A minibinder against a CBS domain-containing protein from a Dehalococcoidia bacterium

The binder covers an exposed strand of a CBS domain-containing protein from a Dehalococcoidia bacterium, together with nearby loops and one face of a helix. This surface mixes hydrophobic side chains with several glutamates. All structures and binding effects described here are computed predictions, and none has been measured.

Target sequence: MLRKISIANASTHPLIKAWPEDTLGDIYEKLCKHNAVVVVDTTGNFQGIISRKDAVEAIITRSDWKDIPVSEIMTKEVLYIPNHVSLAEAAETMLEADIHQLVVVGPPEGGSVAIGIITLQDVLNNAI

Starting 83-residue binder: SAKELLEEVPLEELKRMLYKNYILRVAGVGGEAIELHLFKEGTAYVVYKGKVYRIVDKKFLEEVRKRPSEYMEKLAEAAEELQ

Modelled complex:
């Protein structure tokens, strides 16, 4: 079943964005609702990703965490997967990399742009 | 040298590959984004500063595919030399 369902035909989450100069305090509510936030500049260039894990690490180690720029705590490396591959491949990728989310890239006809996020929970939701 | 590791290719070559199964790894190195497209059939491409490179050294390709995160900085350095 999961090998027959492409990411494009599954429910995914919207791409949640932040600016490099935003602070963790500025994006806190986004992380309460979403597993991760992608940091992009005004020209659309990728800068990094901030997960709930990154945020929690900052919160427990820094009393000034609300003022920390996201650029200081973001992970500068992120994995993308095209929306035409299967949910099984998405799950395998996340498990092999020990991560819980991937950025979804739209079809090549649309310029292969980032369009959303897929999670291990999304995979579970489609197993039934 | 960088020329032994990477070969610049037309963007159209990568565009045709994007219909296949791949994982794209994007990282920031020195304020620049570096993209690594790892295709399931074994080929790999680097995008850096608007130019596209194919990884051409077989041994290097094997290492990059095995531990891609460890090579993102070296890939950016190699692509920078070819600018």
């Amino acid at each position: 079943m999961l090998r027959k369902i492409s990411i494009a035909n599954a429910s995914t989450h919207p791409l949640i964005k932040a600016w490099p100069e935003d602070t963790l305090g500025d994006i806190y509510e986004k992380l309460c609702k979403h597993n991760a936030v992608v940091v992009v500049d005004t020209t659309g260039n990728f800068q990094g990703i901030i997960s709930r894990k990154d945020a929690v690490e900052a919160i427990i180690t820094r009393s000034d965490w609300k003022d920390i720029p996201v650029s200081e705590i973001m992970t500068k490396e992120v994995l993308y997967i095209p929306n035409h591959v299967s949910l099984a491949e998405a799950a395998e990728t996340m498990l092999e990399a020990d991560i819980h989310q991937l950025v979804v890239v739209g079809p090549p006809e649309g310029g292969s742009v980032a369009i959303g996020i897929i999670t291990l929970q999304d995979v579970l939701n489609n197993a039934i | 040298s960088a020329k032994e590791l990477l070969e610049e290719v037309p963007l159209e070559e990568l565009k045709r590959m994007l219909y296949k199964n791949y994982i794209l790894r994007v990282a920031g190195v020195g304020g620049e984004a570096i993209e690594l497209h790892l295709f399931k059939e074994g080929t790999a491409y680097v995008v850096y500063k608007g130019k596209v490179y194919r990884i051409v050294d077989k041994k290097f390709l094997e290492e990059v595919r095995k531990r891609p995160s460890e090579y993102m900085e070296k890939l950016a350095e190699a692509a920078e030399e070819l600018q």

The binder's second strand pairs with the target's strand, forming backbone hydrogen bonds from Leu24, Val26 and Gly28 to target Tyr80, Val78 and Lys76, respectively. Each round mutates the parent, meaning the best design so far, and is compared with it. Below, residues belong to the binder unless labelled as the target's.

Round 1. Phenylalanine in place of Leu18, with asparagine in place of Ser69, is predicted to impair binding severely. Leu18, in the first helix, only grazes target His84, Pro108 and Ser112, while Ser69, in the third, hydrogen-bonds to target Glu77. Larger side chains may fit these sites poorly, but the variant has no reliable pose to inspect.

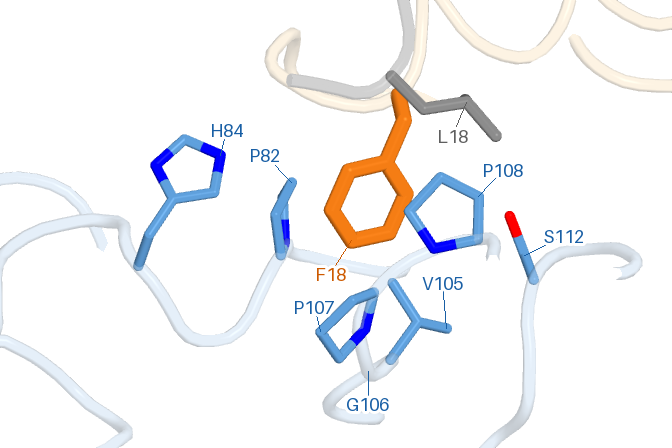
Phenylalanine in place of Leu18 near target His84 and Pro108, with the old side chain gray, the new one orange and target residues blue. Here and below, any dashes link polar atoms that lie close in one sampled model; the text goes by what most predictions agree on, which may be fewer bonds.

Round 2. Tyrosine in place of Leu18, phenylalanine in place of Tyr22 and glutamate in place of Lys40 probably bring a large loss in predicted affinity. No dependable complex emerges. In the parent, Tyr22 rests on target Pro82 and the loop residue Lys40 forms a salt bridge with target Glu89, which a glutamate could instead repel.

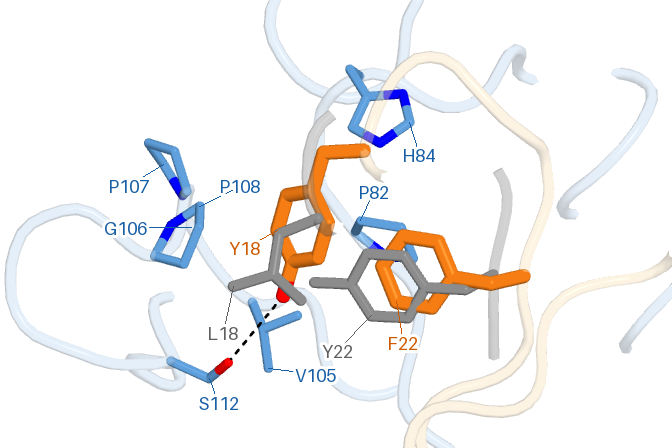
Tyrosine in place of Leu18 and phenylalanine in place of Tyr22, near target Pro82 and Pro108.

Round 3. With lysine in place of Leu24, alanine in place of Val26 and glutamate in place of Ser69, predicted affinity is sharply reduced. Leu24 and Val26 both cover target Tyr80, and Val26 also reaches target Phe46. The pose is now uncertain, but alanine would offer less hydrophobic surface, and Glu69 would bring like charge toward target Glu77.

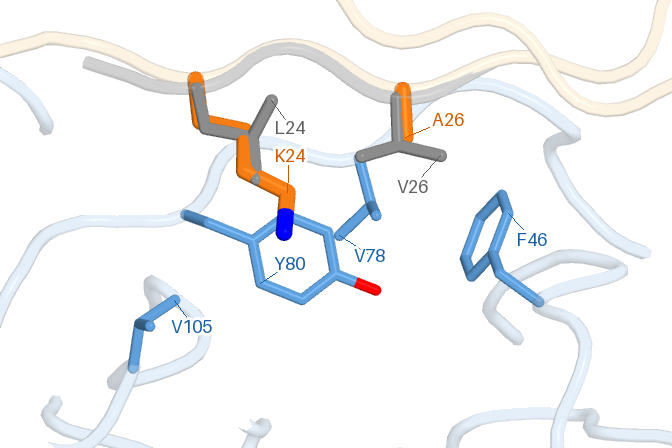
Lysine in place of Leu24 and alanine in place of Val26, near target Phe46 and Tyr80.

Round 4. The binder bearing leucine in place of Lys20, phenylalanine in place of Tyr22 and threonine in place of Ser69 is expected to hold the target far less well than the parent. The loop residue Lys20 bonds to target His84 through its backbone, and the other two mutations are conservative. With no trustworthy pose, the contacts cannot explain the loss.

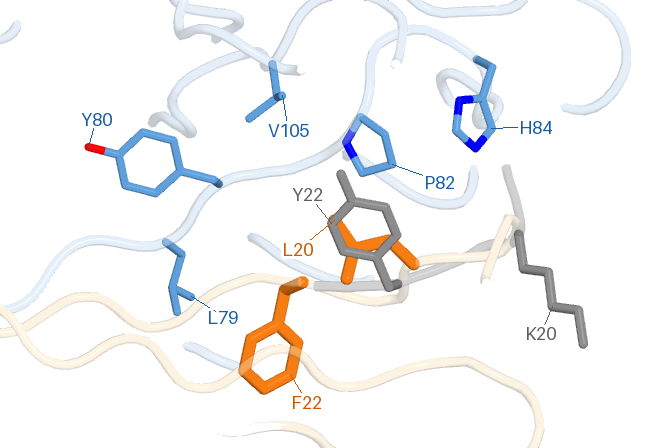
Phenylalanine in place of Tyr22 and leucine in place of Lys20, near target Pro82 and His84.

Round 5. The variant with serine in place of Leu18 and leucine in place of Tyr22 is predicted to bind much more weakly. It cannot be placed with confidence. Shrinking both side chains and removing the ring against target Pro82 may leave this end of the interface underpacked.

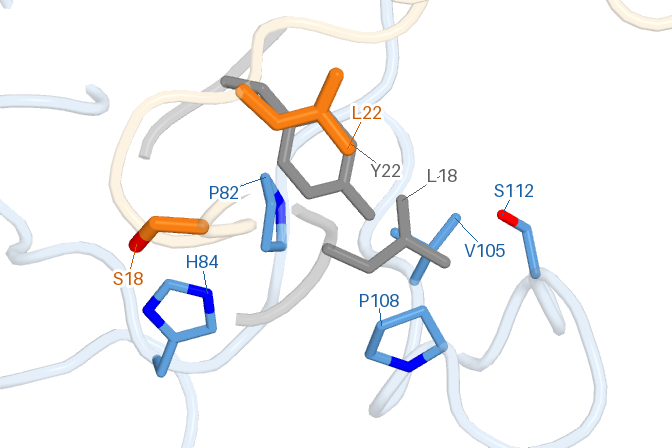
Leucine in place of Tyr22 and serine in place of Leu18, near target Pro82 and Pro108.

Round 6. Introducing arginine in place of Leu24 and phenylalanine in place of Met72 greatly impairs modelled binding. In the parent, Leu24 lies against target Tyr80, and Met72, in the third helix, just brushes target Glu77. The variant's position is unresolved, leaving the cause unclear.

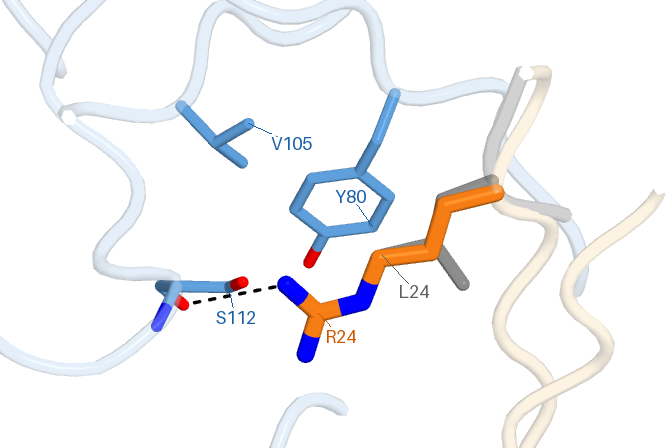
Arginine in place of Leu24, near target Tyr80, Val105 and Ser112.

Round 7. Alanine in place of Arg16, with glycine in place of Lys20, gives a likely gain in predicted affinity. Position 16, in the first helix, has no lasting target contact either way, and Gly20 keeps the backbone bond to target His84. The contacts do not explain the gain, although glycine may ease the turn into the strand. Both mutations are carried forward.

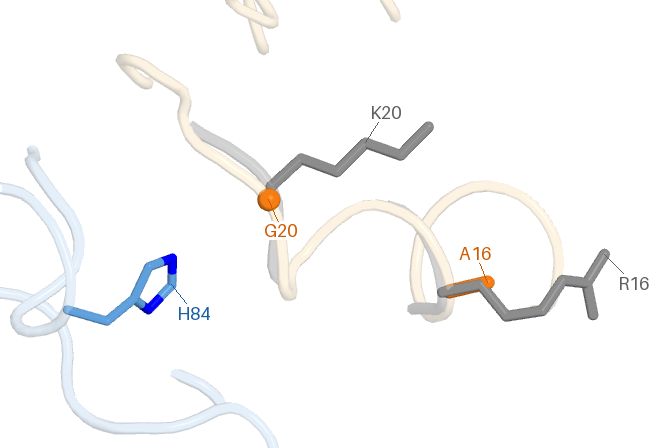
Glycine in place of Lys20 and alanine in place of Arg16, with target His84.

Round 8. With serine in place of Asn21 and asparagine in place of Gly28, predicted affinity is improved. Ser21, in the loop, gives up packing on target Val85 but keeps the hydrogen bond to target Glu89. Asn28 forms a backbone bond with target Lys76, which Gly28 scarcely touches in this parent. Firmer strand pairing may outweigh the accompanying loss of the Lys40 salt bridge. This variant becomes the parent.

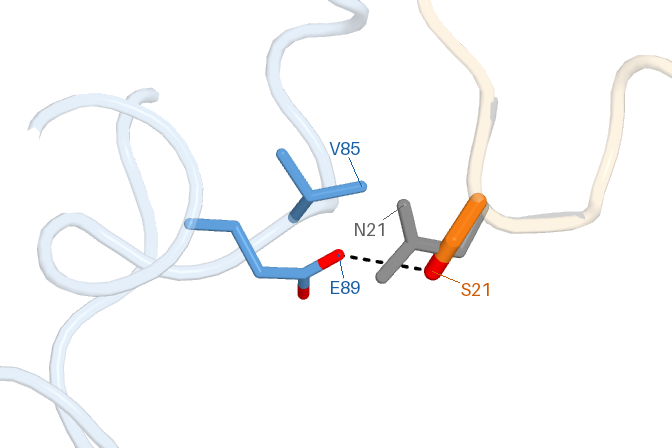
Serine in place of Asn21, beside target Val85 and Glu89.

Round 9. The binder with proline in place of Leu18, phenylalanine in place of Tyr22 and leucine in place of Ala27 is expected to bind far worse than the parent. No convincing pose is found. Proline could distort the first helix, and leucine could crowd the spot where Ala27 meets target Glu77.

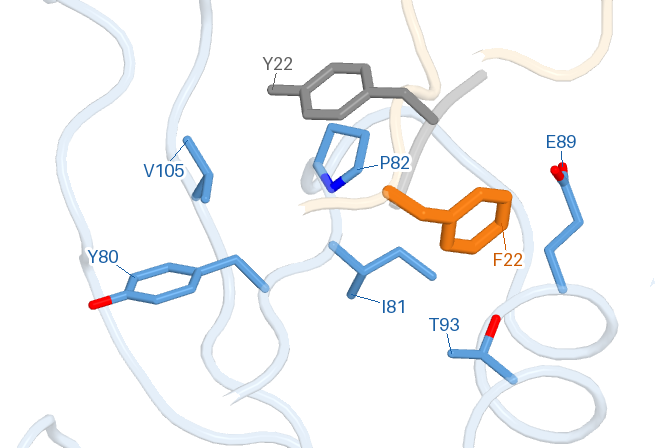
Phenylalanine in place of Tyr22, near target Tyr80 and Pro82.

Round 10. The variant with glutamate in place of Arg25 and phenylalanine in place of Lys40 is expected to show much weaker binding. Arg25 lies along target Leu79 and forms a salt bridge with target Glu77, whereas Lys40 now hardly reaches target Glu89. Charge reversal at position 25 is a plausible cause, though no reliable complex supports this.

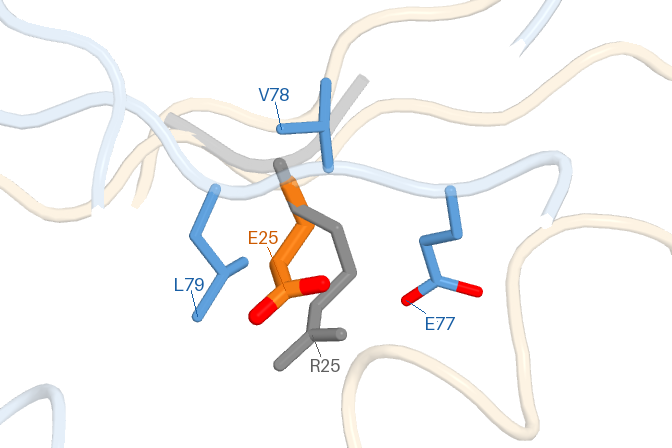
Glutamate in place of Arg25, near target Glu77 and Leu79.

Round 11. Asparagine in place of Ser21, together with tryptophan in place of Tyr22, is predicted to impair binding markedly. Yet Asn21 regains target Val85 while keeping its bond to target Glu89, and Trp22 extends beyond target Pro82 to target Tyr80, Ile81 and Val105. These contacts do not account for the loss, and show that touching more of the target need not help.

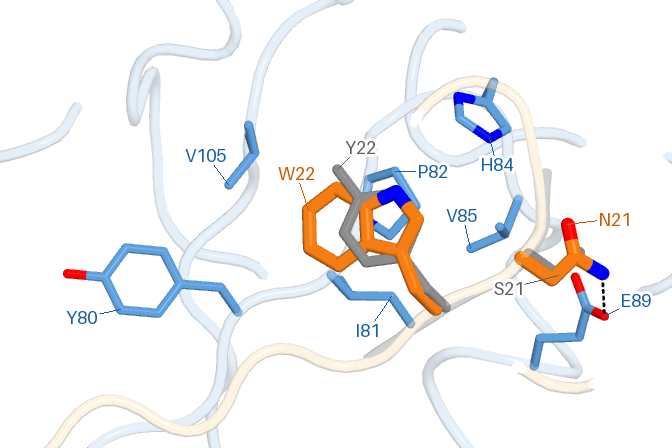
Tryptophan in place of Tyr22 and asparagine in place of Ser21, near target Pro82 and Glu89.

Round 12. Serine in place of Leu18 and glutamate in place of Asn28 probably cause a large drop in predicted affinity. The pose becomes uncertain. Glutamate could in principle keep the backbone bond to target Lys76, so the loss may reflect its charge or the removal of hydrophobic bulk from the first helix.

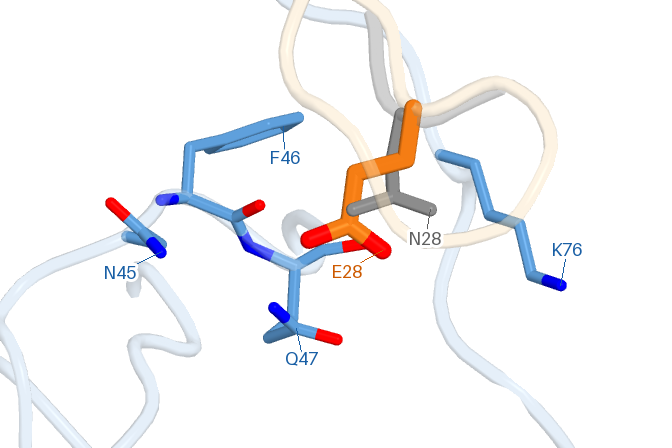
Glutamate in place of Asn28, near target Phe46, Gln47 and Lys76.

Round 13. With arginine in place of Leu24, glutamate in place of Lys59 and phenylalanine in place of Met72, predicted affinity is improved. Arg24 preserves the backbone bond and packing with target Tyr80, and its long side chain adds a hydrogen bond to the backbone of target Ser112. Phe72 settles against target Glu77, and Tyr19 gains a hydrogen bond to target Glu109. Position 59, in the second helix, makes no steady target contact before or after. Since Arg24 and Phe72 fared badly in round 6, their value seems to depend on Glu59, the intervening mutations, or both. All three are carried forward.

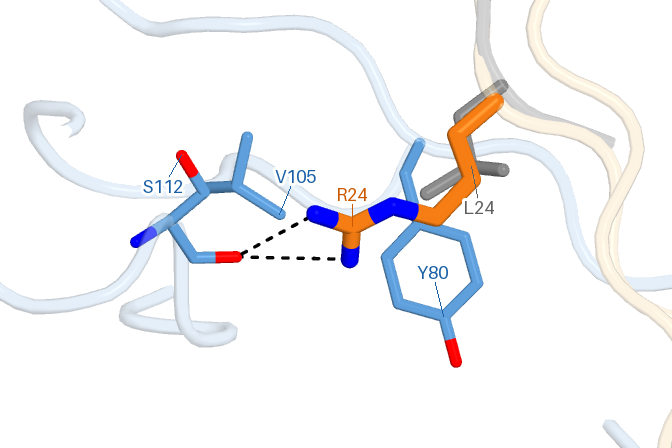
Arginine in place of Leu24, with target Tyr80, Val105 and Ser112.

Round 14. The binder bearing leucine in place of Arg24 and isoleucine in place of Val26 is predicted to hold the target far less well than the parent. Both positions keep their strand pairing and contact with target Tyr80, but the bonds to target Ser112 and Glu109 disappear. These polar links may matter in this parent, although Ile26 could also contribute to the loss.

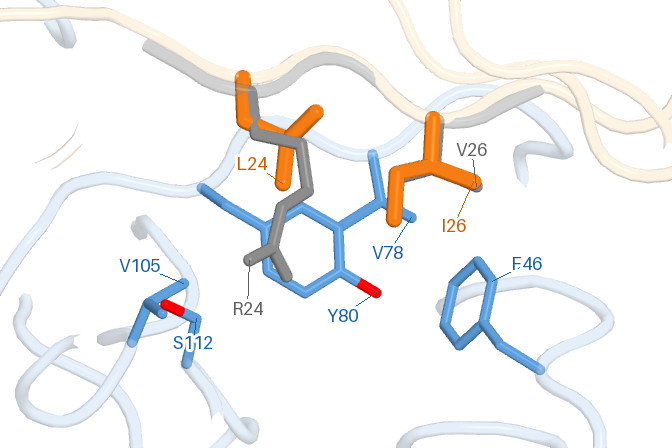
Isoleucine in place of Val26 and leucine in place of Arg24, near target Tyr80 and Ser112.

Round 15. The variant with lysine in place of Arg24 and isoleucine in place of Val26 is expected to bind more weakly than the parent. The same two bonds vanish, although Ile26 reaches target Phe46 and Asn28 recovers a backbone bond to target Lys76 that the parent lacks. With Ile26 in both variants, lysine costs less than leucine, perhaps because it better resembles arginine in length and charge.

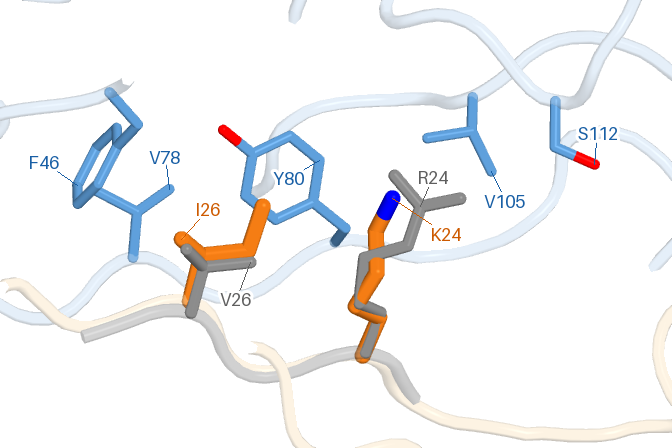
Isoleucine in place of Val26 and lysine in place of Arg24, near target Phe46 and Tyr80.

Round 16. Glycine in place of Tyr19, with methionine in place of Tyr22, severely impairs modelled binding. No dependable pose remains. The mutations remove the rings lying against target Pro108 and Pro82, along with the hydroxyl available to target Glu109, and glycine may also loosen the first helix.

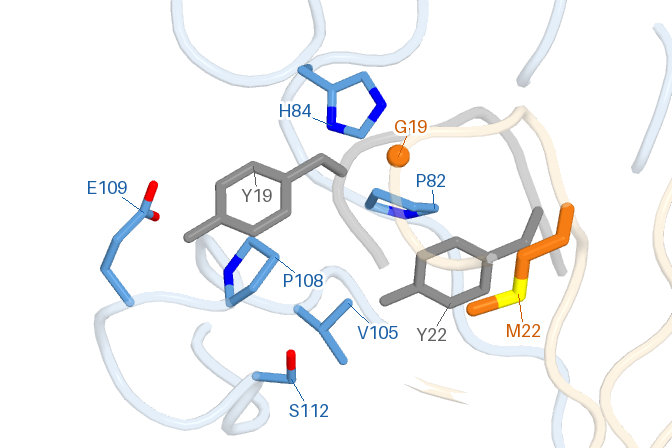
Methionine in place of Tyr22 and glycine in place of Tyr19, near target Pro82, Pro108 and Glu109.

Round 17. Valine in place of Leu18 and arginine in place of Tyr19 probably bring a large loss in predicted affinity. Both parent residues pack against target Pro108, but neither replacement keeps a steady target contact, and Arg24 loses its bond to target Ser112. Asn28 gains contacts with target Phe46, Gln47 and Lys76, which apparently cannot compensate for releasing the helix.

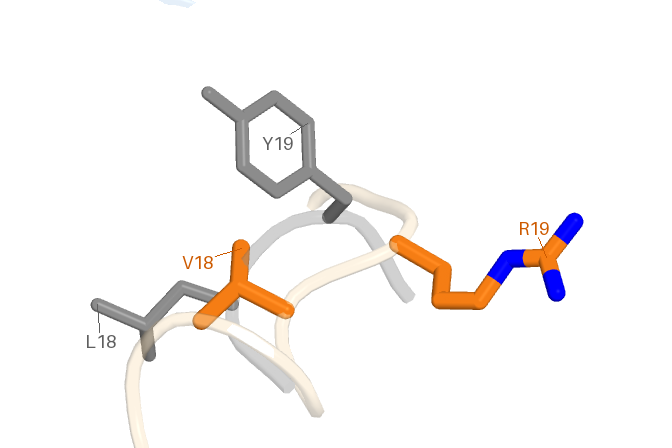
Arginine in place of Tyr19 and valine in place of Leu18, with no target residue near enough to be drawn.

The best design is that of round 13, which carries Ala16, Gly20, Ser21, Arg24, Asn28, Glu59 and Phe72. Its interface is modelled with confidence, and it is predicted to bind far better than the starting binder.

Final sequence: SAKELLEEVPLEELKAMLYGSYIRRVANVGGEAIELHLFKEGTAYVVYKGKVYRIVDKEFLEEVRKRPSEYFEKLAEAAEELQ

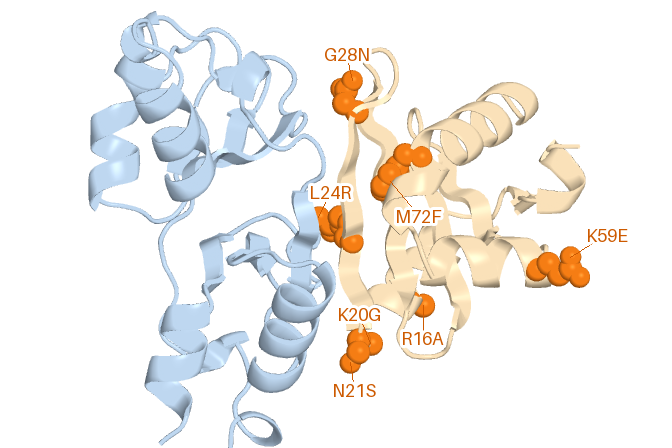
The final complex, with the target pale blue, the binder pale orange and side chains that differ from the start as orange spheres.

The predictions favor a binder strand paired with target Val78 and Tyr80 through Val26 and position 24, where arginine, in the final background, also reaches target Ser112. Along this strand, hydrophobic Ile23 covers target Leu79, Ile81 and Thr93, while positively charged Arg25 meets target Glu77, supported by the small polar Ser69 and aromatic Phe72. At the strand's start, they favor Tyr22 against target Pro82, Leu18 and Tyr19 against target Pro108, and a compact Gly20 and Ser21 loop bonding to target His84 and Glu89.

The predictions disfavor replacing Leu18, Tyr19, Tyr22, Val26 or Ser69, and placing acidic side chains opposite the target's glutamates. Because every round combines mutations, these preferences describe combinations more securely than single residues.